# Design review of a minibinder against a nitrogen fixation protein

The target was a nitrogen fixation protein from Pseudomonadota.

Target sequence: MTTPQAVSLCPSAQPDTPGARVFAVVGGTAAEPELSYLDEALPLTPELVALTAPVTPAEVFRIAGHCAQSRACLHWAEDSSRCRLAVRTVRMANVVVSKPPRCAIRSECQWWAQEGVSGCLRCPQVLTHDAAQTEATRRAADPHNLAAAQ

Starting minibinder sequence: SNRKRVALRNLLLVEFFLDRRKVTAPRKIAKWAIKAVRKVLEGESSDELLSILKKLESFFRIKKISKREIPEEDKRELIGIVRELVEIIKQ

Predicted structure:
Amino acid sequence: MTTPQAVSLCPSAQPDTPGARVFAVVGGTAAEPELSYLDEALPLTPELVALTAPVTPAEVFRIAGHCAQSRACLHWAEDSSRCRLAVRTVRMANVVVSKPPRCAIRSECQWWAQEGVSGCLRCPQVLTHDAAQTEATRRAADPHNLAAAQ
Amino acid sequence: SNRKRVALRNLLLVEFFLDRRKVTAPRKIAKWAIKAVRKVLEGESSDELLSILKKLESFFRIKKISKREIPEEDKRELIGIVRELVEIIKQ
């Protein structure tokens, strides 16, 4: 029996995702979000959660967490072993940085493994809190938008 | 008020990430905090708050806090300024 080789991280995880950790702080505006990337990812502790009140942690932090790489995630495409959210992000979200930022989770990131630089150039525009999203970002995040994931 | 809430959150994040010397976030988050305190002042003028805010702005200009490692004395000074701002805004 072989041990699975890699644990992959989703850069668009929720606070309750197994292994949740903060890799960036969100600033700017909903229309033009800015990120401050951390040198290393931090566990999403109750102390960090308390700092975000009264809003959800996802509004203040970018959160990474375990990628199930299975049908347990609505975005996972079993037939191609790909994250459809990453595909839609590359297709639909704006490029907002001229080069990939230094990202503490890159070596373990499913989006990096799958889409490379194209994902990273758009990742700052992808928010995990729906209320802050543009229409393009919302459609990219919708797991039922299968046509844009082809 | 919402302006005060945003300012308090950003100031507390500055203090929190100062204890995490390996993160680059403190300088940018401090910039966001300074901007947020300035918004509070636009809504409700305060000579005391403005005076302490100028200490924070001057600290970053003089100390060049772009270094990855902040000397303990400078960290202590910054935390003190941040805590003063928090206390004034809570009034």
């Amino acid at each position: 029996m072989t041990t699975p080789q890699a644990v992959s991280l989703c850069p668009s995880a929720q606070p309750d995702t197994p292994g949740a950790r903060v890799f960036a702080v969100v600033g700017g505006t909903a229309a033009e979000p800015e990120l401050s990337y951390l040198d290393e990812a931090l566990p999403l502790t109750p102390e960090l959660v308390a700092l975000t009140a009264p809003v959800t942690p996802a509004e203040v932090f970018r959160i990474a967490g375990h990628c199930a790489q299975s049908r347990a995630c609505l975005h996972w495409a079993e037939d191609s072993s790909r994250c459809r959210l990453a595909v839609r992000t590359v297709r639909m979200a704006n490029v907002v940085v001229s080069k990939p930022p230094r990202c503490a989770i890159r070596s373990e990131c499913q989006w990096w493994a799958q889409e490379g630089v194209s994902g990273c150039l758009r990742c700052p525009q992808v928010l995990t809190h729906d209320a802050a999203q543009t229409e393009a970002t919302r459609r990219a995040a919708d797991p039922h938008n299968l046509a844009a994931a082809q | 008020s919402n302006r005060k809430r945003v300012a308090l959150r950003n100031l507390l994040l500055v203090e929190f990430f100062l204890d995490r010397r390996k993160v680059t976030a403190p300088r940018k988050i401090a910039k966001w905090a300074i901007k947020a305190v300035r918004k509070v002042l636009e809504g409700e003028s305060s000579d005391e708050l403005l005076s302490i805010l100028k200490k924070l702005e001057s600290f970053f200009r003089i100390k060049k806090i772009s270094k990855r490692e902040i000397p303990e004395e400078d960290k202590r000074e910054l935390i003190g300024i941040v805590r003063e701002l928090v206390e004034i805004i809570k009034q």

All structures and binding outcomes described here were computational predictions, and none was measured.

## 1. V23N and W32R

Judged against the starting design, the first incumbent, the V23N/W32R variant's predicted hold on the target was far looser. In the binder's second helix, Val23 had rested against target Leu38, while Trp32 had covered target Val25 to Gly27 and Glu34 to Ser36, hydrogen-bonding to Glu34. Both mutations put more polar side chains in place of hydrophobic ones. The variant could not be placed reliably on the target, and neither mutation could be blamed alone.

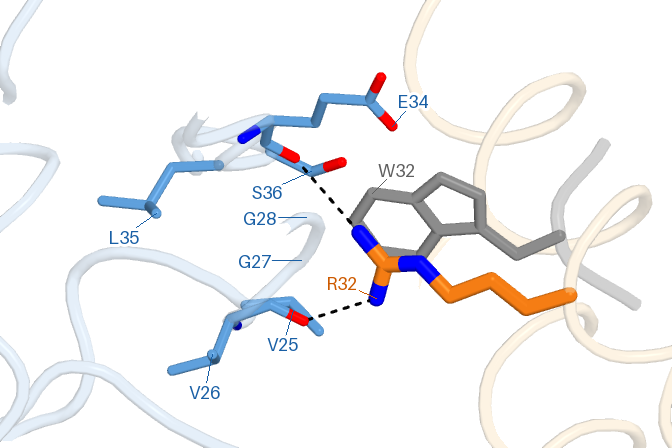
W32R near target Val25 to Gly28 and Glu34 to Ser36, with the old side chain gray, the new one orange and target residues blue. Throughout, dashed lines are the polar contacts of just the one model drawn; the text goes by what most predictions agree on, which may be fewer bonds.

## 2. F16D and V23A

F16D with V23A: a much worse binder, by prediction. Phe16, in the binder's first helix, had lain against target Glu47, Leu48 and Leu51. No dependable complex emerged, but aspartate would plausibly suit that site poorly, bringing a negative charge beside leucines and a glutamate. Alanine at binder position 23 also offered less surface to target Leu38 and may have added to the loss.

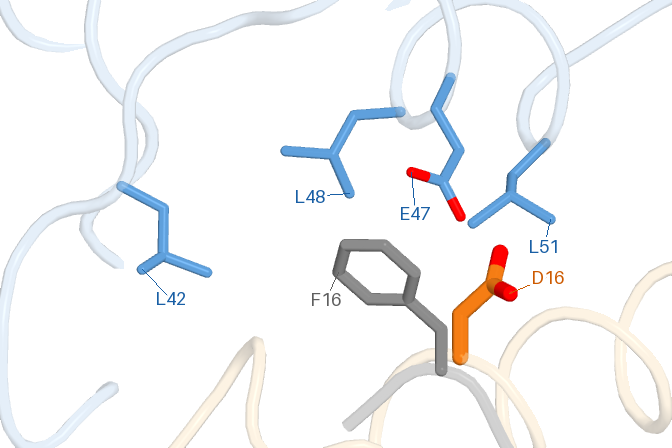
F16D laid onto the incumbent's pose, beside target Leu42, Glu47, Leu48 and Leu51.

## 3. L18A and W32H

With L18A and W32H engineered into the binder, the target was predicted to find it a looser partner. Binder position 18 made no consistent target contact in either form. His32 kept the hydrogen bond to target Glu34 and added one to the Gly28 backbone, but covered much less of the strands than tryptophan had. Binder Lys28 let go of target Leu35 and Ser36, and binder Arg5 left target Pro54, although binder Leu12 reached target Leu51. The smaller ring may have explained the decline, but L18A could have acted through the binder's own fold.

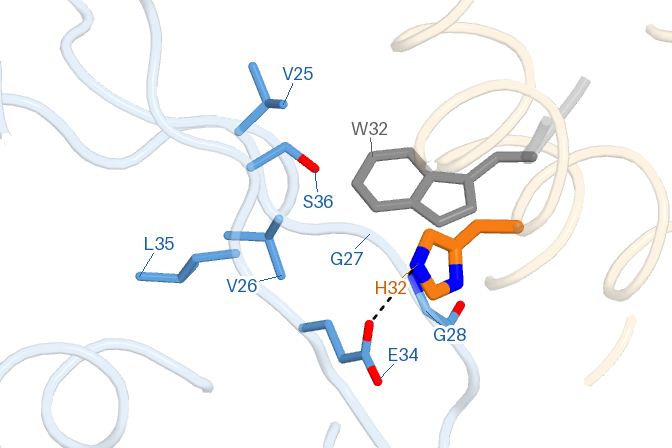
W32H beside target Val25 to Gly28 and Glu34 to Ser36.

## 4. V23R and W32H

Owing to V23R and W32H, the modelled complex weakened. Binder Arg23 did not maintain valine's contact with target Leu38, and His32 only grazed target Glu34. The binder shifted, losing the contacts of its Arg5 with target Pro54 and its Lys22 with target Glu40, along with Lys28's hydrogen bond to the target's Leu35 backbone. A long, charged side chain was probably a poor substitute for compact valine against a leucine, though its effect was not isolated.

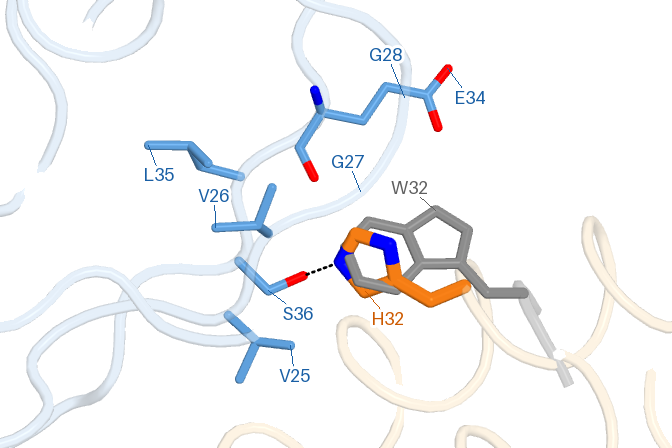
W32H with target Glu34, Leu35, Ser36 and the Val25 to Gly28 segment.

## 5. R9G and V23N

Set against the incumbent, the R9G/V23N variant had a far looser computed hold, with no trustworthy binding arrangement. Binder Arg9 had leaned on target Val60 from the first helix. Glycine removed that side chain and, being flexible, may also have destabilized the helix. Asparagine again put a polar group where binder Val23 had met target Leu38, so either mutation could have been responsible.

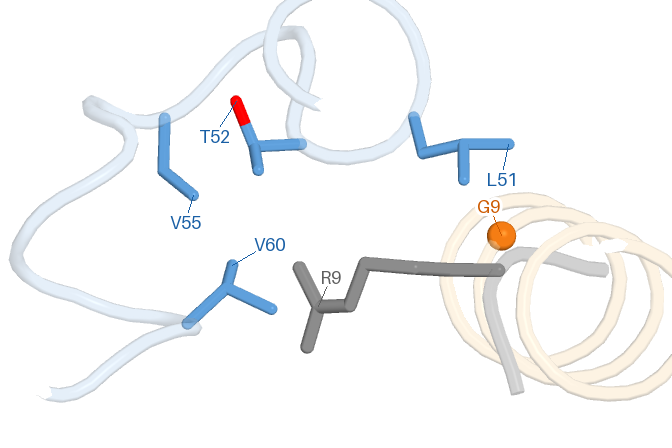
R9G laid onto the incumbent's pose, near target Leu51, Thr52, Val55 and Val60.

## 6. L13W and W32Y

L13W with W32Y: a far worse predicted binder. Leu13, in the binder's first helix, had nestled against target Leu51 and Phe61. Tryptophan may have been too bulky there, while tyrosine at binder position 32 offered the target's strands a smaller ring. With no reliable model of the complex, these explanations remained inferences.

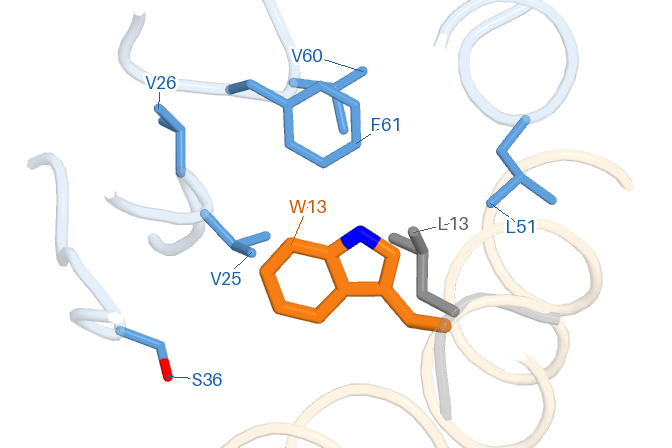
L13W laid onto the incumbent's pose, among target residues including Val25, Leu51, Val60 and Phe61.

## 7. A25T and W32S

Once A25T and W32S were built in, the target was expected to find the binder an essentially unchanged partner, and the incumbent stayed. Binder Ala25, in the second helix, had only brushed target Ser36, and neither Thr25 nor Ser32 kept a consistent contact. The binder moved, bringing its Leu13 against target Val25 while giving up contacts with target Pro54, Glu40 and the Leu35 backbone. The contacts did not explain why so much loss cost so little. The result did suggest that Trp32 was dispensable in at least this setting.

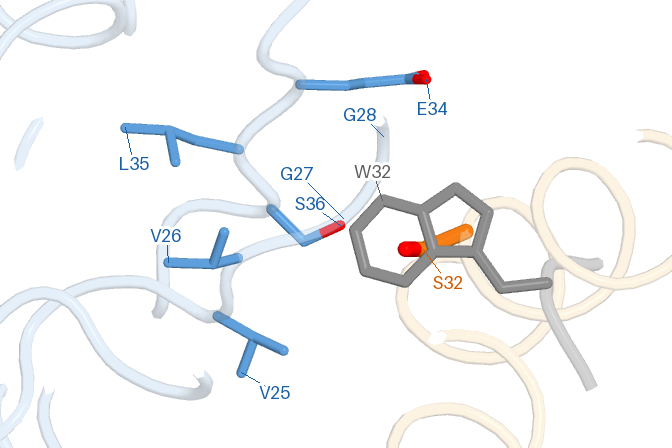
W32S near target Val25 to Gly28 and Glu34 to Ser36.

## 8. R5D and T24R

Owing to R5D and T24R, the predicted complex strengthened greatly, and this variant became the incumbent. In the binder's first helix, Asp5 touched target Pro54 just as arginine had. In the second, position 24 traded a hydrogen bond to the target's Tyr37 backbone for one from its own backbone to target Asp39. Binder Arg9 also gained contact with target Thr52. A positive side chain near the acidic Asp39 and Glu40 loop plausibly helped, as might an aspartate near the start of a helix, but the credit could not be divided.

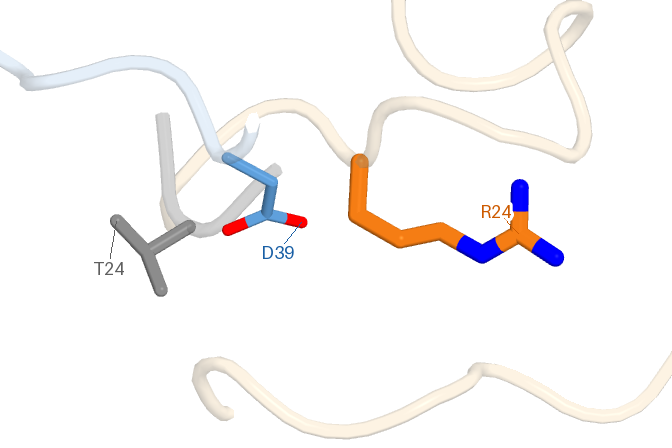
T24R beside target Asp39, with the previous binder laid onto the new pose.

## 9. D5N and R9V

Judged against the new incumbent, the D5N/R9V variant's modelled hold was far looser. Binder Asn5 still met target Pro54, and Val9 still met target Val60 but no longer reached Thr52. Further along the helix, binder Leu13 lost target Leu51 and binder Phe16 lost target Glu47. Short, branched valine may have seated the helix less well, although removing the charge at position 5 could also have mattered.

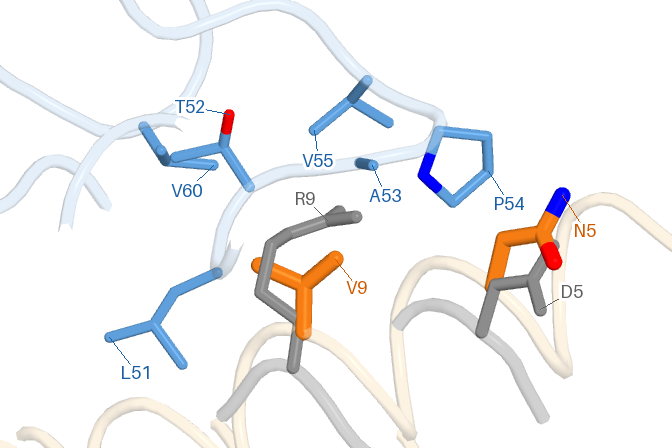
R9V and D5N beside target Leu51 to Val55 and Val60.

## 10. R9E

R9E: a much worse binder in the prediction, with no credible docked structure. This single mutation isolated binder Arg9, which had lain against target Thr52 and Val60. Glutamate shortened the side chain and reversed its charge, so the site appeared to need arginine's reach, its positive charge, or both.

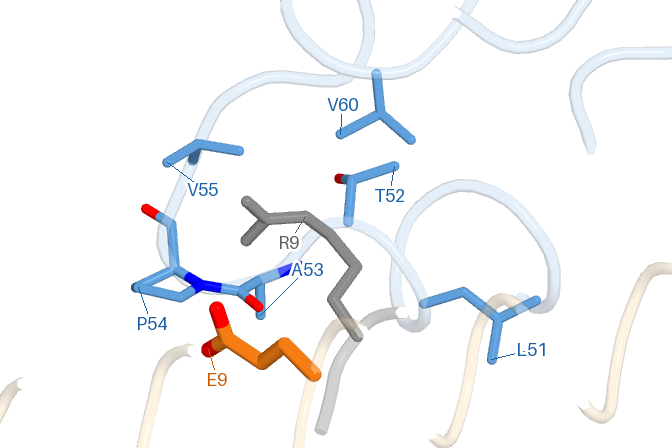
R9E laid onto the incumbent's pose, near target Thr52, Val60 and their neighbours.

## 11. K22E

With K22E engineered into the binder, the target was predicted to find it a tighter partner, and the mutation joined R5D and T24R in the incumbent. Lys22, in the loop between the binder's first two helices, had only skimmed target Asp39 and Glu40. Glu22 settled against target Leu38 and Asp39 and hydrogen-bonded to the backbone of Asp39 and Glu40. Binder Phe17 also gained contact with target Leu42, and binder Lys28 added packing against target Leu35. A carboxylate can accept hydrogen bonds from backbone amides, and the closer fit apparently outweighed the nearby like charge of Asp39.

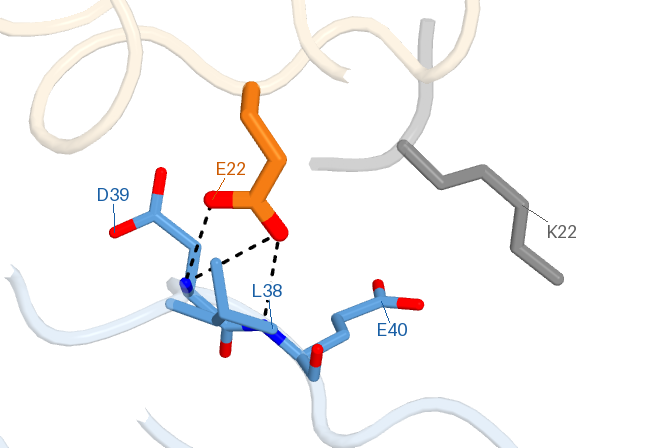
K22E beside target Leu38, Asp39 and Glu40, with the previous binder laid onto the new pose.

## 12. L13F and E22D

After L13F and E22D, the computed complex stayed about as strong as before, and neither mutation was kept. Binder Phe13 retained target Leu51 and Phe61 and extended to Val25 and Val60. The shorter Asp22 kept its contacts with target Leu38 and Asp39 but lost the hydrogen bond to the Glu40 backbone. Binder Arg9, Leu12 and Arg24 gained contacts with target Val55, Leu51 and the Tyr37 backbone, respectively. The mutations may each have been neutral, or their effects may have cancelled.

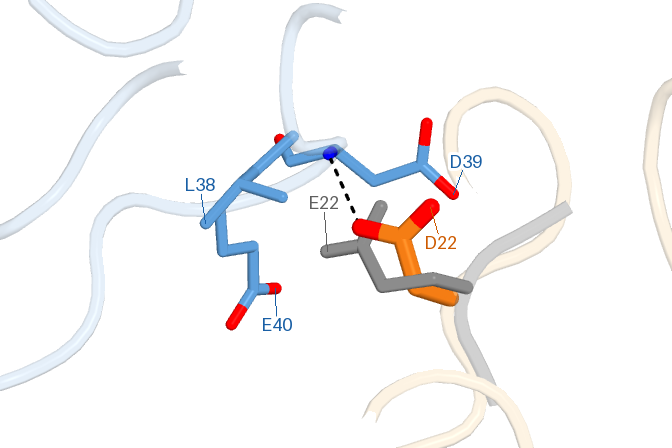
E22D beside target Leu38, Asp39 and Glu40.

## 13. R20Q

Compared with the incumbent, the R20Q variant's predicted hold on the target was far looser. Arg20, late in the binder's first helix, had formed a salt bridge with target Glu47. Glutamine could still form hydrogen bonds but was shorter and uncharged, and the variant found no well-defined position on the target. As the only mutation, it pointed to that charge pair as an important anchor.

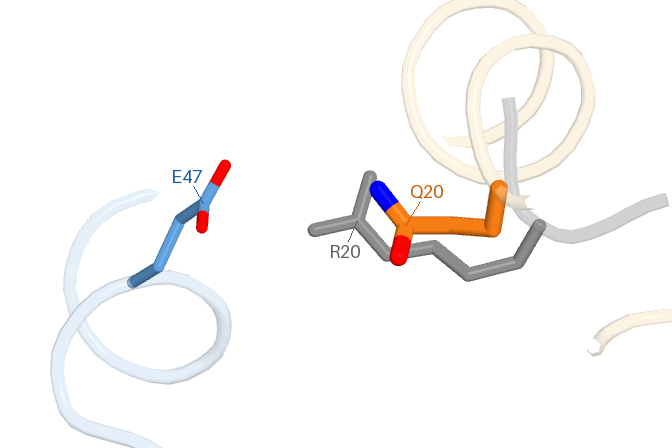
R20Q beside target Glu47.

## 14. E22Y

E22Y: a worse binder, as modelled. Binder Tyr22 lay against target Glu40 and Leu42, abandoning glutamate's packing against Leu38 and Asp39 and its hydrogen bonds to the backbone. Binder Phe17 lost target Leu42, while binder Arg24 lost its contact with target Tyr37 and its hydrogen bond to the Leu38 backbone. The rigid ring seemed to fit this loop poorly and to disturb its neighbours.

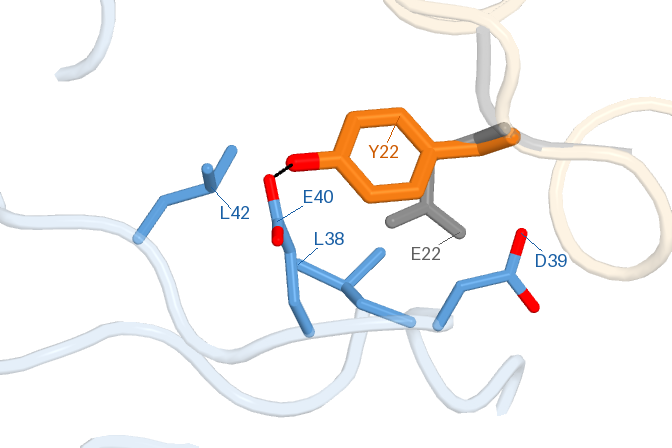
E22Y among target Leu38, Asp39, Glu40 and Leu42.

## 15. A25V and E69D

With A25V and E69D introduced, the target was expected to find the binder a looser partner. The backbone of binder Ala25 had hydrogen-bonded to target Ser36, whereas valine made no lasting contact. Binder loop position 69 had none before or after. Binder Glu22 lost target Leu38 and its bond to the Asp39 backbone, and binder Phe17 lost target Leu42. New contacts with target Asp39, from binder Arg24 and through a salt bridge from binder Arg68, did not compensate. Valine's bulk may have hindered a close approach, though E69D could not be excluded as a cause.

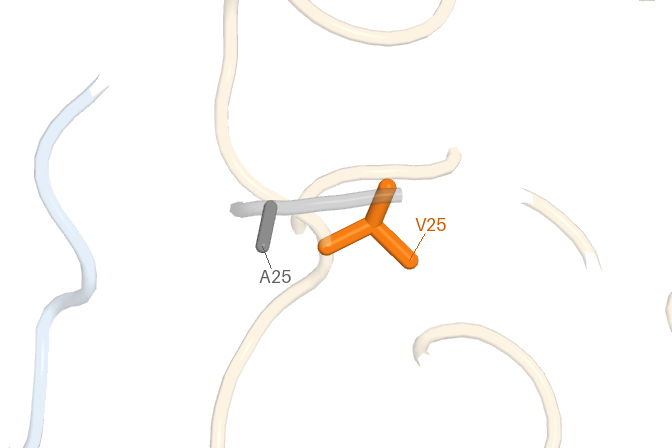
A25V with the previous binder laid onto the new pose and no target residue close enough to draw.

## 16. R9F

Owing to R9F, the predicted complex weakened sharply, and its geometry became uncertain. Phenylalanine offered ample hydrophobic surface, yet did not replace binder Arg9 against target Thr52 and Val60. Together with the glycine, valine and glutamate variants, this suggested that the position favored a long, flexible, positive side chain over bulk alone.

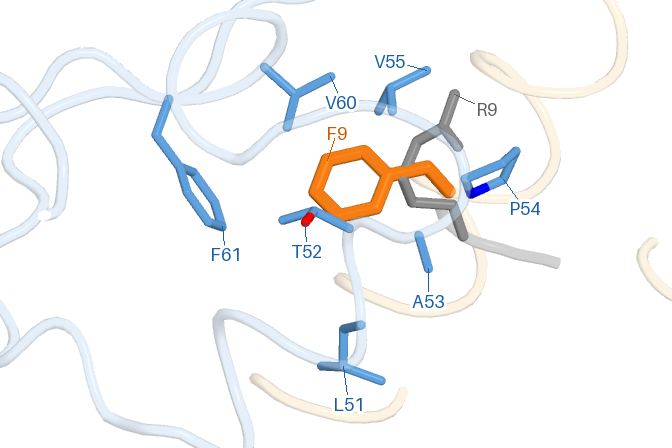
R9F near target Leu51 to Val55, Val60 and Phe61.

## 17. E22M

Judged against the incumbent, the E22M variant's computed hold was neither firmer nor looser, so Glu22 was retained. Binder Met22 lay along target Leu38, Asp39, Glu40 and Leu42, with neither glutamate's hydrogen bonds nor its charge repulsion. Binder Arg24 lost its salt bridge to target Asp39 and its bond to the Leu38 backbone, and binder Lys28 lost packing against target Leu35. In exchange, the backbones of binder Arg24 and Ala25 bonded to target Asp39, and Ala25 met target Leu38. Flexible nonpolar packing and these rearrangements apparently balanced the losses.

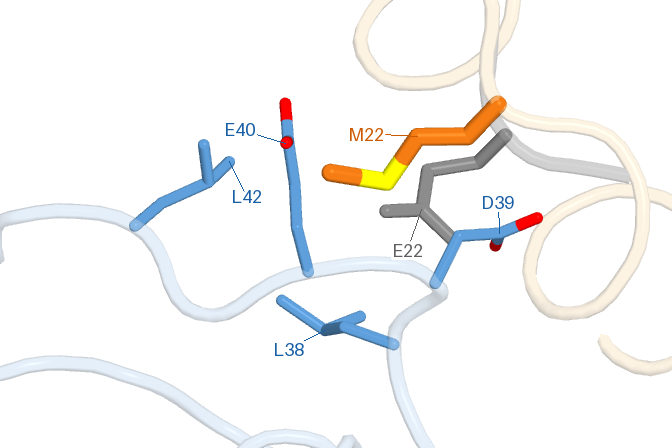
E22M among target Leu38, Asp39, Glu40 and Leu42.

## The final design and what the predictions favored

The best design was variant 11, which carried R5D, K22E and T24R. It was predicted to bind far better than the starting design, with a confidently modelled interface.

Final sequence: SNRKDVALRNLLLVEFFLDRREVRAPRKIAKWAIKAVRKVLEGESSDELLSILKKLESFFRIKKISKREIPEEDKRELIGIVRELVEIIKQ

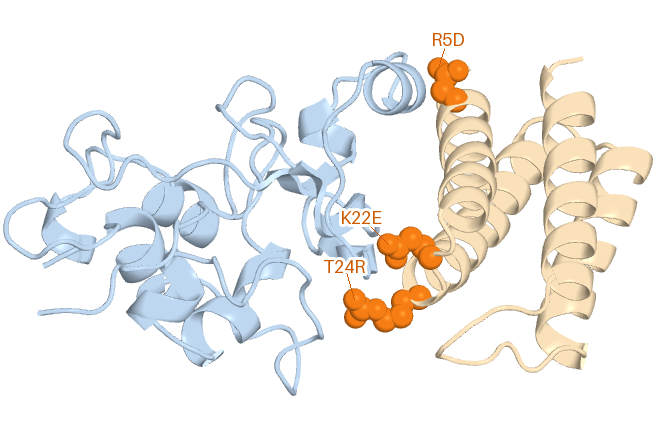
The whole final complex, with the target pale blue, the binder pale orange and the side chains changed by R5D, K22E and T24R as orange spheres.

On the binder's first helix, the predictions favored a hydrophobic face flanked by arginines. Leu13, Phe16 and Phe17 covered the target surface formed by Val25, Leu38, Leu42, Leu48, Leu51 and Phe61. Binder Arg9, against target Thr52 and Val60, and binder Arg20, paired with target Glu47, had the clearest support, since single mutations at either caused large predicted losses.

At the target's Leu38 to Glu40 loop, they favored a side chain at binder position 22 that fitted against Leu38 and Asp39. Glutamate and methionine served about equally, as did aspartate alongside L13F, while lysine and tyrosine fared worse. Binder Arg24, which in the final model formed a salt bridge with target Asp39 despite lying near target Arg102, was favored jointly with Asp5. Binder Trp32 gave broad coverage of the target's strands, although one variant did as well without it.

The predictions argued most directly against replacing binder Arg9 or Arg20. More tentatively, because these mutations came in pairs, they disfavored tryptophan at binder position 13, aspartate at 16, valine at 25, histidine, arginine or tyrosine at 32, and every tested replacement of Val23.